# An antibody Fv against KfrA, substitution by substitution

A helical histidine, met by loops from both antibody chains, marked the binding site on the target, a bacterial KfrA N-terminal DNA-binding domain-containing protein. Nothing was measured: all structures and effects on binding were computed predictions.

Target: MACAALSRLDVKRARDSLVTQGQHPSIDELCIALGNVGSKTTIHRYLKELEEEEGAALARTGSLSDTIQDLSSAGGALG

Starting Fv: VH: EVQLVQSGAEVKKPGESLKISCKGSGYTFTNRDIGWVRQMPGKGLEWMGDIDTGNSDTYYSEKFKVQVTISADKSISTAYLQWSSLKASDTAMYYCARETVFTPNGLAYWGQGTLVTVSS VL: DIVMTQTPLSLSVTPGQPASISCRSSQSLFDSNGGNLLHWYLQKPGQSPQLLIYEASNRLEGVPDRFSGSGSGTDFTLKISRVEAEDVGVYYCMQTYDILLTFGQGTKVEIK

In silico complex, binder last:
Amino acid sequence: MACAALSRLDVKRARDSLVTQGQHPSIDELCIALGNVGSKTTIHRYLKELEEEEGAALARTGSLSDTIQDLSSAGGALG
Amino acid sequence: EVQLVQSGAEVKKPGESLKISCKGSGYTFTNRDIGWVRQMPGKGLEWMGDIDTGNSDTYYSEKFKVQVTISADKSISTAYLQWSSLKASDTAMYYCARETVFTPNGLAYWGQGTLVTVSS
Amino acid sequence: DIVMTQTPLSLSVTPGQPASISCRSSQSLFDSNGGNLLHWYLQKPGQSPQLLIYEASNRLEGVPDRFSGSGSGTDFTLKISRVEAEDVGVYYCMQTYDILLTFGQGTKVEIK
């Protein structure tokens, strides 16, 4: 059985897990956490792609958050 | 020992197709990316693109993405660079290179190069 | 694309004297997960390129200690403390910070 190909979701989960544990998600630490499967190039590129996606989503969410903040001044909260 | 062995020199005419190869040995082929680098006569190095040999993901320089195809056959541990229609401006040395384990896309293992000459 | 600019483009050195090569990038190469993703290569006459320094300052095994790299962000330097005849060739910086990789134009080092 060939190794399963490394996915963007695998990298995202490993990064988020390390952050939750209070660890810095360096490429070296991610490589170890992923069982040394996949290349550091792929891990790095997937992180860049995730950052792009999350940056775009944050920009859209930031606009929504500004709206929610305005409503929060009137008594709402978003956690 | 890690080795990358490339196919031999090619003399072609404009409009012909070409597929050159890079066979990797001494490591698990599907665990490391293979990149392709062009060097025109008397010029510098240009990254063309690379392939993750494990999942077949490819990345191309914008300059090359419609001009070449990068592929791999993991059953024979071989990566390929392919043109459907060569131009005289494709005359160059073409290197394949494998990444090191120490850093993303640090190209530490290089093939011997394939000289491609395209002339009428 | 990240533009990599090397200076000088050509360098003629007396054997035993130091040499210094600058590489500047159009944007920061510091990655919070990978450090400074800037690497140095040497291509000796008639040979394939060889990696010398990875991540700005780490010598690859077998690279003589007269080679050293430094810098961060957008400004990087390769130094050769005492140039030897075998150091002749073209030196390239290359960034791997971006998904799309780029080389500098190269610096030709020769002995005068």
């Amino acid at each position: 059985m060939a190794c399963a190909a490394l996915s963007r979701l695998d990298v995202k989960r490993a990064r988020d897990s390390l952050v939750t544990q209070g660890q810095h998600p360096s490429i070296d630490e991610l490589c170890i956490a992923l069982g040394n499967v996949g290349s550091k190039t792929t891990i790095h590129r997937y992180l860049k792609e995730l950052e792009e996606e999350e940056g775009a989503a944050l920009a859209r969410t930031g606009s929504l958050s500004d709206t929610i903040q305005d409503l929060s001044s009137a008594g709402g909260a978003l956690g | 020992e890690v080795q990358l062995v490339q196919s031999g020199a090619e003399v072609k005419k404009p409009g012909e197709s070409l597929k050159i190869s890079c066979k990797g040995s001494g490591y698990t082929f599907t665990n490391r990316d293979i990149g392709w680098v062009r060097q025109m006569p008397g010029k510098g190095l240009e990254w063309m693109g690379d392939i993750d040999t494990g999942n077949s993901d490819t990345y191309y320089s914008e300059k090359f993405k419609v001009q070449v195809t990068i592929s791999a056959d993991k059953s024979i541990s071989t990566a390929y660079l392919q043109w459907s229609s060569l131009k005289a401006s494709d005359t160059a040395m073409y290197y394949c290179a494998r990444e090191t384990v120490f850093t993303p896309n640090g190209l530490a293992y290089w093939g011997q190069g394939t000289l491609v000459t395209v002339s009428s | 694309d990240i533009v990599m600019t090397q200076t000088p483009l050509s360098l003629s050195v007396t054997p035993g004297q130091p040499a210094s090569i600058s590489c500047r990038s159009s944007q920061s190469l510091f990655d919070s997960n990978g450090g400074n993703l800037l690497h140095w290569y040497l291509q000796k006459p008639g040979q394939s390129p060889q990696l010398l320094i990875y991540e700005a300052s780490n010598r690859l095994e077998g690279v003589p200690d007269r080679f050293s790299g430094s810098g961060s962000g957008t400004d990087f330097t390769l130094k050769i403390s005492r140039v030897e005849a075998e150091d002749v060739g073209v030196y390239y910086c290359m960034q791997t910070y971006d998904i799309l990789l780029t080389f500098g134009q190269g610096t030709k080092v020769e002995i005068k």

Antibody residues carry HC (heavy chain) or LC (light chain), and unprefixed residues belong to the target. Numbering is sequential along each chain.

## Step 1: LC T96Y

LC T96 hydrogen-bonded to H44 through its backbone. As a variant of the parent sequence, the best design so far, LC T96Y was predicted to bind about equally well and was not kept. That bond survived, as it needed no particular side chain, though hydrogen bonds from HC V101 and LC Y97 disappeared.

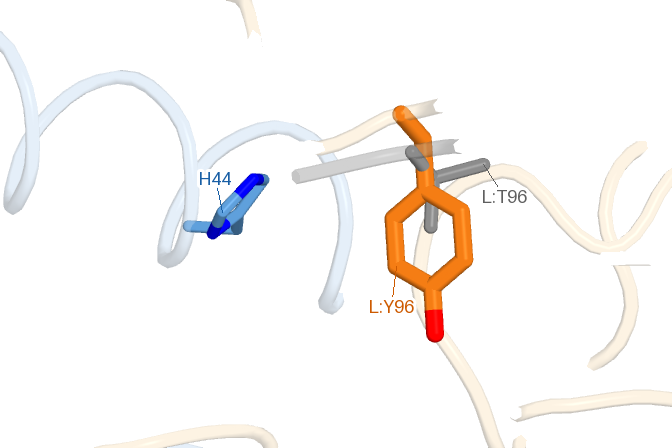
LC T96Y beside H44, with the old side chain gray, the new one orange and target residues blue. The close-ups each come from a single predicted structure, whose polar contacts are dashed; a bond that most other predictions lack is treated as absent in the text.

## Step 2: HC E99Y

HC E99 hydrogen-bonded to S39 and T41. Predicted affinity with tyrosine fell far below that of the parent sequence. The variant could not be placed reliably, perhaps because a bulky ring did not fit where the carboxylate had met two small polar residues.

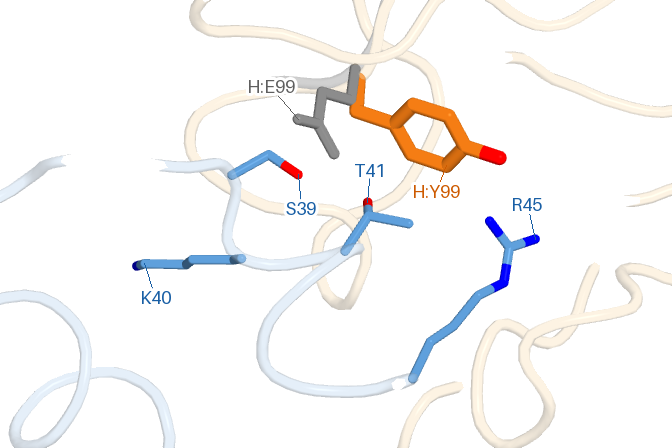
HC E99Y laid onto the earlier pose, near S39, K40, T41 and R45.

## Step 3: HC E99N

Asparagine replaced the same glutamate facing S39 and T41. As far as predicted binding went, this was detrimental. HC N99 made no steady contact, the pose shifted, and HC D33 and HC D52 lost hydrogen bonds. Polarity alone seemed insufficient without glutamate's reach or charge.

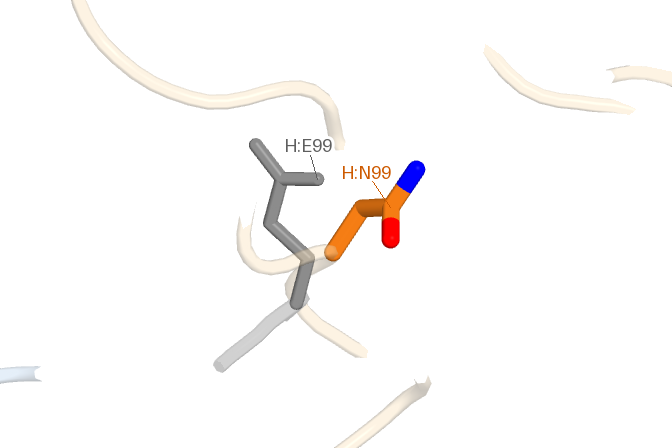
HC E99N, with the old binder laid onto the new pose.

## Step 4: LC N33L

LC N33 hydrogen-bonded to the backbones of P25 and I27 and rested against S26, I27 and L47. The leucine variant was a weaker binder in the model. It retained the I27 backbone bond and much of the packing but lost the P25 bond, suggesting that the amide mattered.

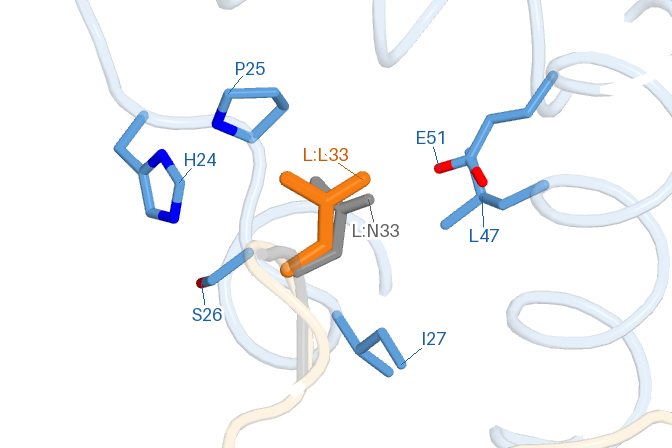
LC N33L among P25, S26, I27 and L47.

## Step 5: HC N31K

HC N31 only grazed G38 and S39. Predicted affinity with lysine showed no real departure from the parent sequence, which stayed unchanged. Lysine reached the N36 backbone, but restraining a flexible side chain may have offset that hydrogen bond.

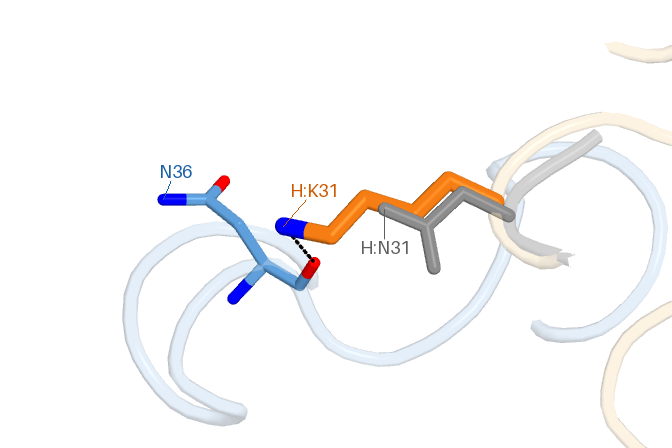
HC N31K beside N36.

## Step 6: HC D52Y and HC D57Q

These aspartates hydrogen-bonded to T42 and Y46, respectively. For modelled binding, the pair was neutral and was not retained. Tyrosine bonded to the L6 backbone and lay against L6, G38 and T42, while glutamine found no lasting partner. Gains and losses may have cancelled.

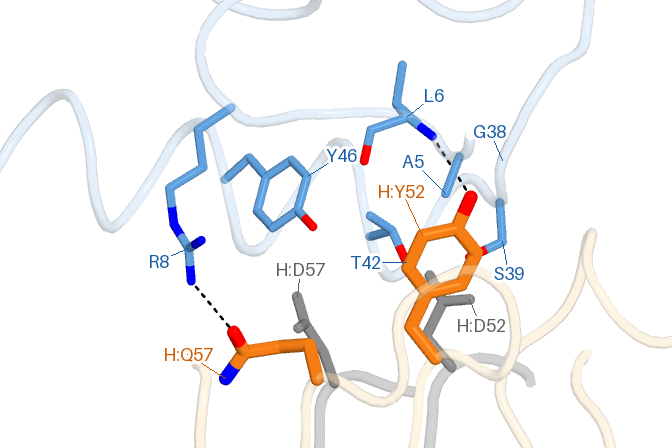
HC D52Y and HC D57Q near L6, G38, T42 and Y46.

## Step 7: LC G34I

LC G34, in the first light-chain binding loop, scarcely reached I27. The isoleucine variant was predicted to be a stronger binder and became the parent sequence. Its branched side chain settled against I27 and H44, probably burying surface that glycine had left exposed. Elsewhere, HC D33 traded its S39 bond for an R45 salt bridge, and two hydrogen bonds to Y46 disappeared.

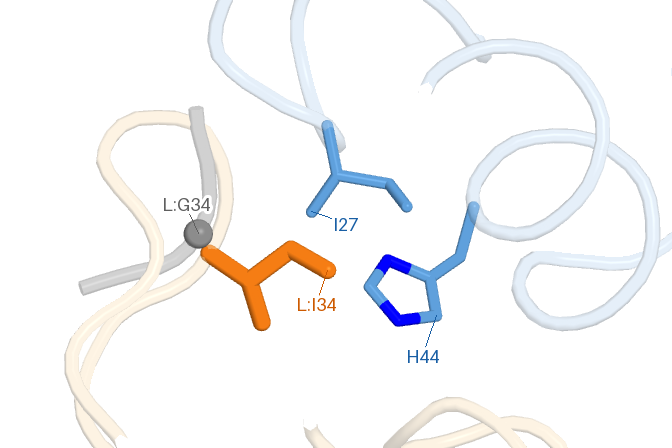
LC G34I beside I27 and H44.

## Step 8: HC N31K and LC I34D

HC N31 brushed S39, while LC I34 lay against I27 and H44. Computed affinity declined steeply. The antibody adopted a different pose, with LC D34 bonding to T42 and R45, and HC K31 skimming K48 and E52. Since the lysine had earlier been neutral, the aspartate was the likelier cause, despite its new salt bridge.

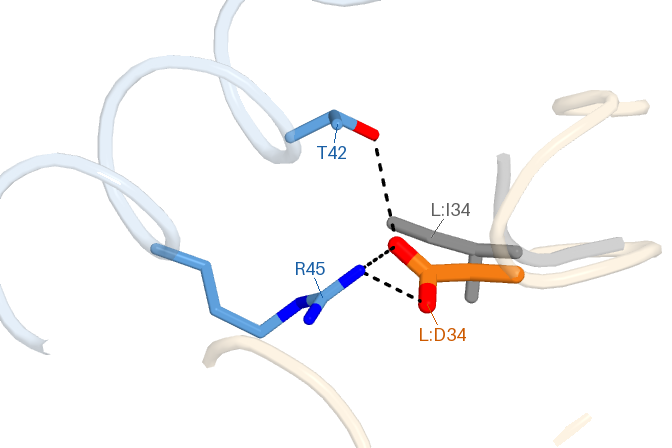
LC I34D near T42 and R45, with the old binder laid onto the new pose.

## Step 9: HC E99S and LC N33D

HC E99 bonded to S39 and T41; LC N33 bonded to the P25 and I27 backbones and touched L47. The substitutions were detrimental to predicted binding. Serine hardly reached T41, and aspartate bonded to I27 but not P25. Either could have contributed, since serine is short and an aspartate side chain cannot donate a hydrogen bond to a backbone carbonyl.

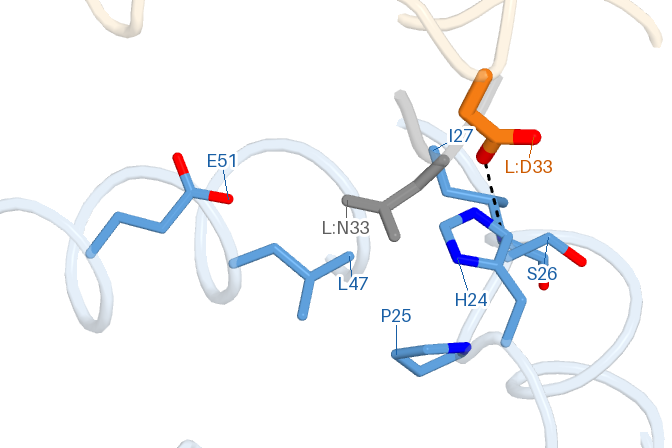
LC N33D among P25, S26, I27 and L47.

## Step 10: HC N105H

HC N105 touched T41 and bonded to it through its own backbone. The histidine variant was modelled as a similarly effective binder and was not adopted. Both contacts persisted, which probably explained the tolerance, and LC D31 regained a salt bridge with K48.

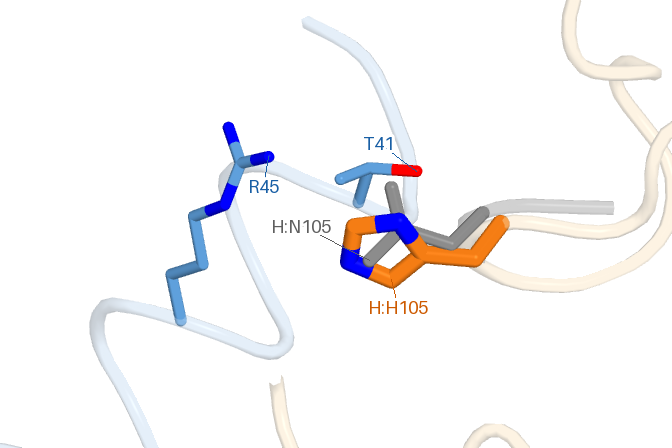
HC N105H near T41 and R45.

## Step 11: HC Y59Q and LC D31W

HC Y59 leaned on R45, and LC D31 lightly touched H44 and K48. Predicted affinity dropped sharply from the parent sequence. No trustworthy pose emerged, so contacts could not distinguish lost aromatic packing from crowding by tryptophan.

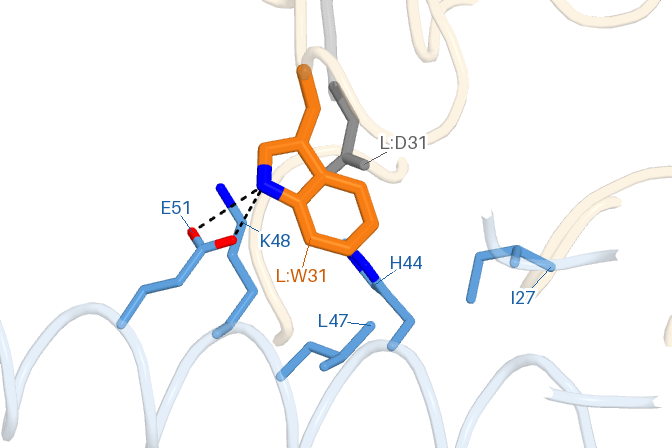
LC D31W near I27, H44, L47 and K48.

## Step 12: LC N33D and LC I34D

LC N33 held the P25 and I27 backbones, beside LC I34 on I27 and H44. As far as computed binding went, the pair was detrimental. LC D33 now bonded to H24 and LC D34 to the I27 backbone. These bonds apparently did not repay the lost P25 bond and nonpolar packing.

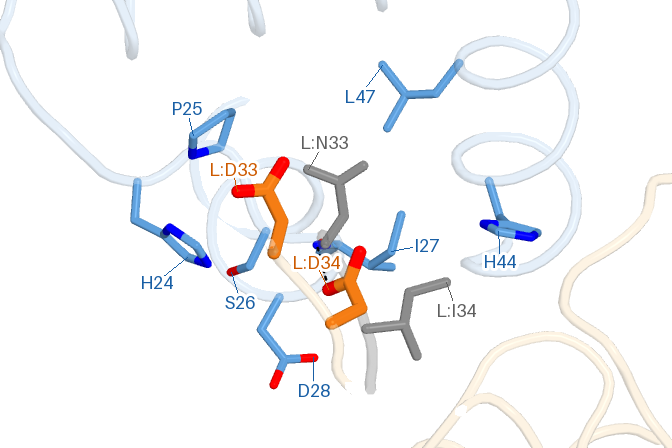
LC N33D and LC I34D near H24, P25, S26, I27 and H44.

## Step 13: HC Y59E and HC P104Y

HC Y59 contacted R45, while HC P104 sat against K40 and H44. This variant was predicted to be a much weaker binder and had no dependable pose. Replacing proline may have reshaped the loop, or losing tyrosine may have mattered, as possibly in step 11; neither was tested alone.

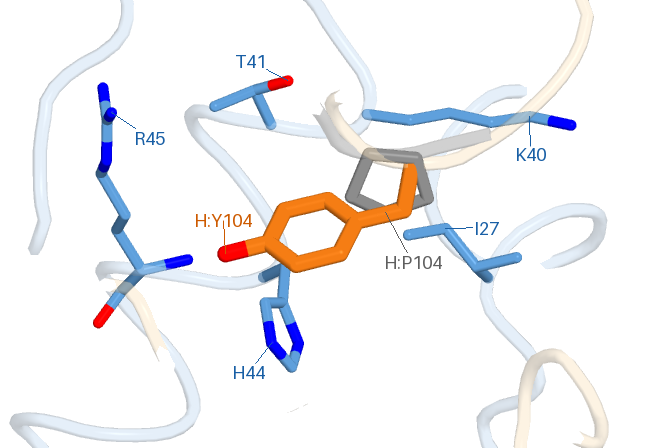
HC P104Y laid onto the earlier pose, near K40, T41 and H44.

## Step 14: HC T103S and HC N105Y

HC T103 grazed K40, and HC N105 contacted T41. Modelled affinity declined from the parent sequence. Both replacements kept those contacts, while elsewhere hydrogen bonds formed and LC N33 left L47. The contacts offered no clear explanation.

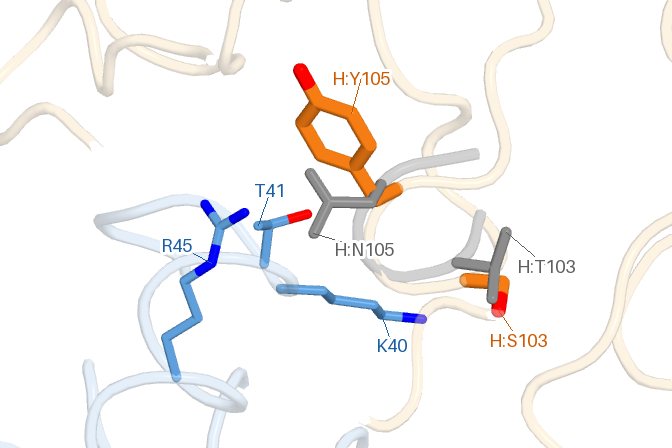
HC T103S and HC N105Y near K40, T41 and R45.

## Step 15: LC I34Q and LC Y97N

LC I34 touched I27 and H44; LC Y97 bonded to H44 and K48 and lay along the latter. For predicted binding, the combination was harmful. Glutamine retained only I27, and asparagine kept both hydrogen bonds without the K48 packing. Reduced nonpolar contact was a plausible cause.

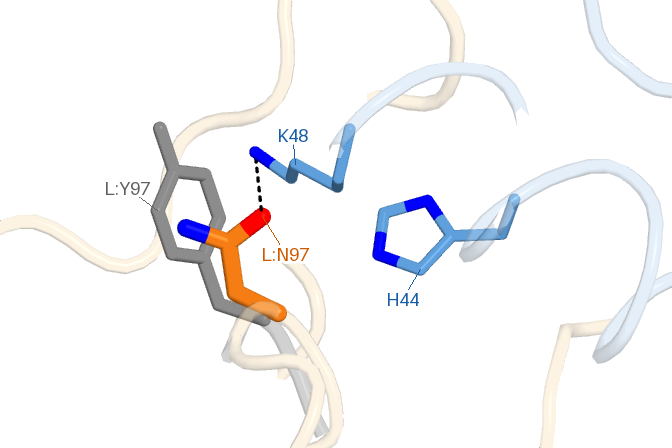
LC Y97N beside H44 and K48.

## Step 16: HC T30Y

HC T30 had no stable target contact. The tyrosine variant was expected to bind about as well as the parent sequence and was set aside. Its ring reached M1, at a chain end perhaps too mobile to offer much.

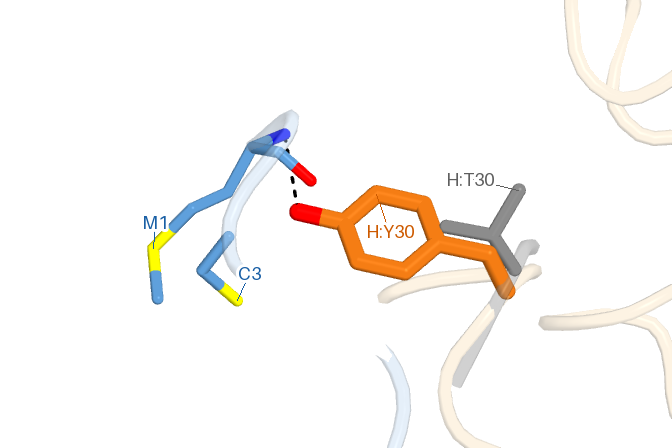
HC T30Y near M1 and C3.

## Step 17: HC R32G and LC Y97H

HC R32 just brushed S39, while LC Y97 engaged H44 and K48. Predicted affinity improved greatly, and both substitutions entered the parent sequence. HC G32 only skimmed G38 and S39, and LC H97 kept just its backbone bond to H44.

The pose shifted, however. HC N31 now bonded to the N36 and G38 backbones and touched V37, although the HC D33 salt bridge and some hydrogen bonds were lost. Removing arginine may have let this loop approach the positively charged site more closely, but neither substitution was isolated.

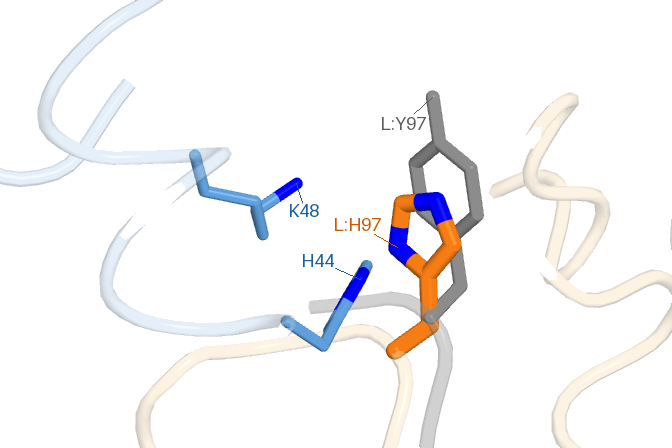
LC Y97H beside H44 and K48.

## Step 18: HC N105F and LC L101F

HC N105 now rested on K40 and hydrogen-bonded to T41; LC L101 barely reached T41 and R45. As far as modelled binding went, the pair was detrimental. HC F105 touched I27, K40, T41 and H44, and LC F101 met T41 and R45. The added packing may not have compensated for the lost T41 hydrogen bond.

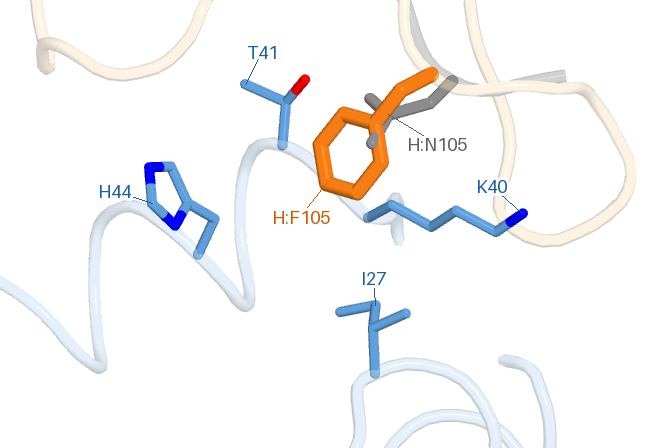
HC N105F among I27, K40, T41 and H44.

## What this target wants from a binder

The best design came from step 17. It carried LC G34I, HC R32G and LC Y97H, and was predicted to bind far better than the start, with a confidently modelled interface.

Final Fv: VH: EVQLVQSGAEVKKPGESLKISCKGSGYTFTNGDIGWVRQMPGKGLEWMGDIDTGNSDTYYSEKFKVQVTISADKSISTAYLQWSSLKASDTAMYYCARETVFTPNGLAYWGQGTLVTVSS VL: DIVMTQTPLSLSVTPGQPASISCRSSQSLFDSNIGNLLHWYLQKPGQSPQLLIYEASNRLEGVPDRFSGSGSGTDFTLKISRVEAEDVGVYYCMQTHDILLTFGQGTKVEIK

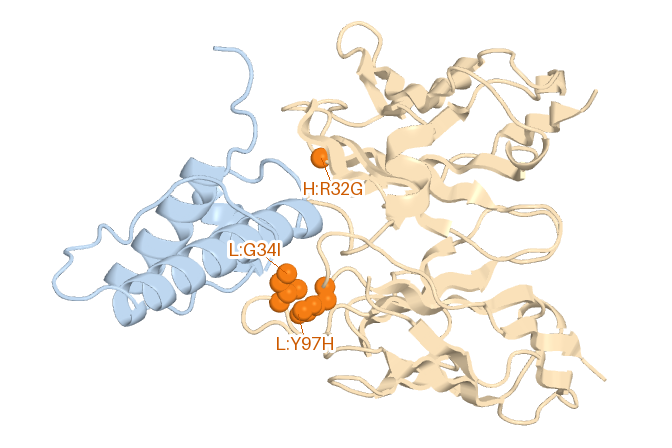
The final complex, with the target pale blue, the binder pale orange and side chains differing from the start as orange spheres.

The predictions favored glutamate at HC 99 beside S39 and T41, asparagine at LC 33 for the backbone around P25, and nonpolar isoleucine at LC 34 against I27 and H44. They also favored glycine at HC 32 together with histidine at LC 97, in a pose that brought HC N31 and HC V101 against the N36–G38 loop. HC D50 paired with R45, and HC Y59 lay against it, though neither was varied alone.

The models disfavored shorter or aromatic replacements at HC 99 and leucine at LC 33. They also disfavored pairs that put aspartate at LC 33, polar residues at LC 34, or phenylalanine or tyrosine at HC 105, or that replaced HC Y59. Extra contacts alone did not reliably improve predicted binding.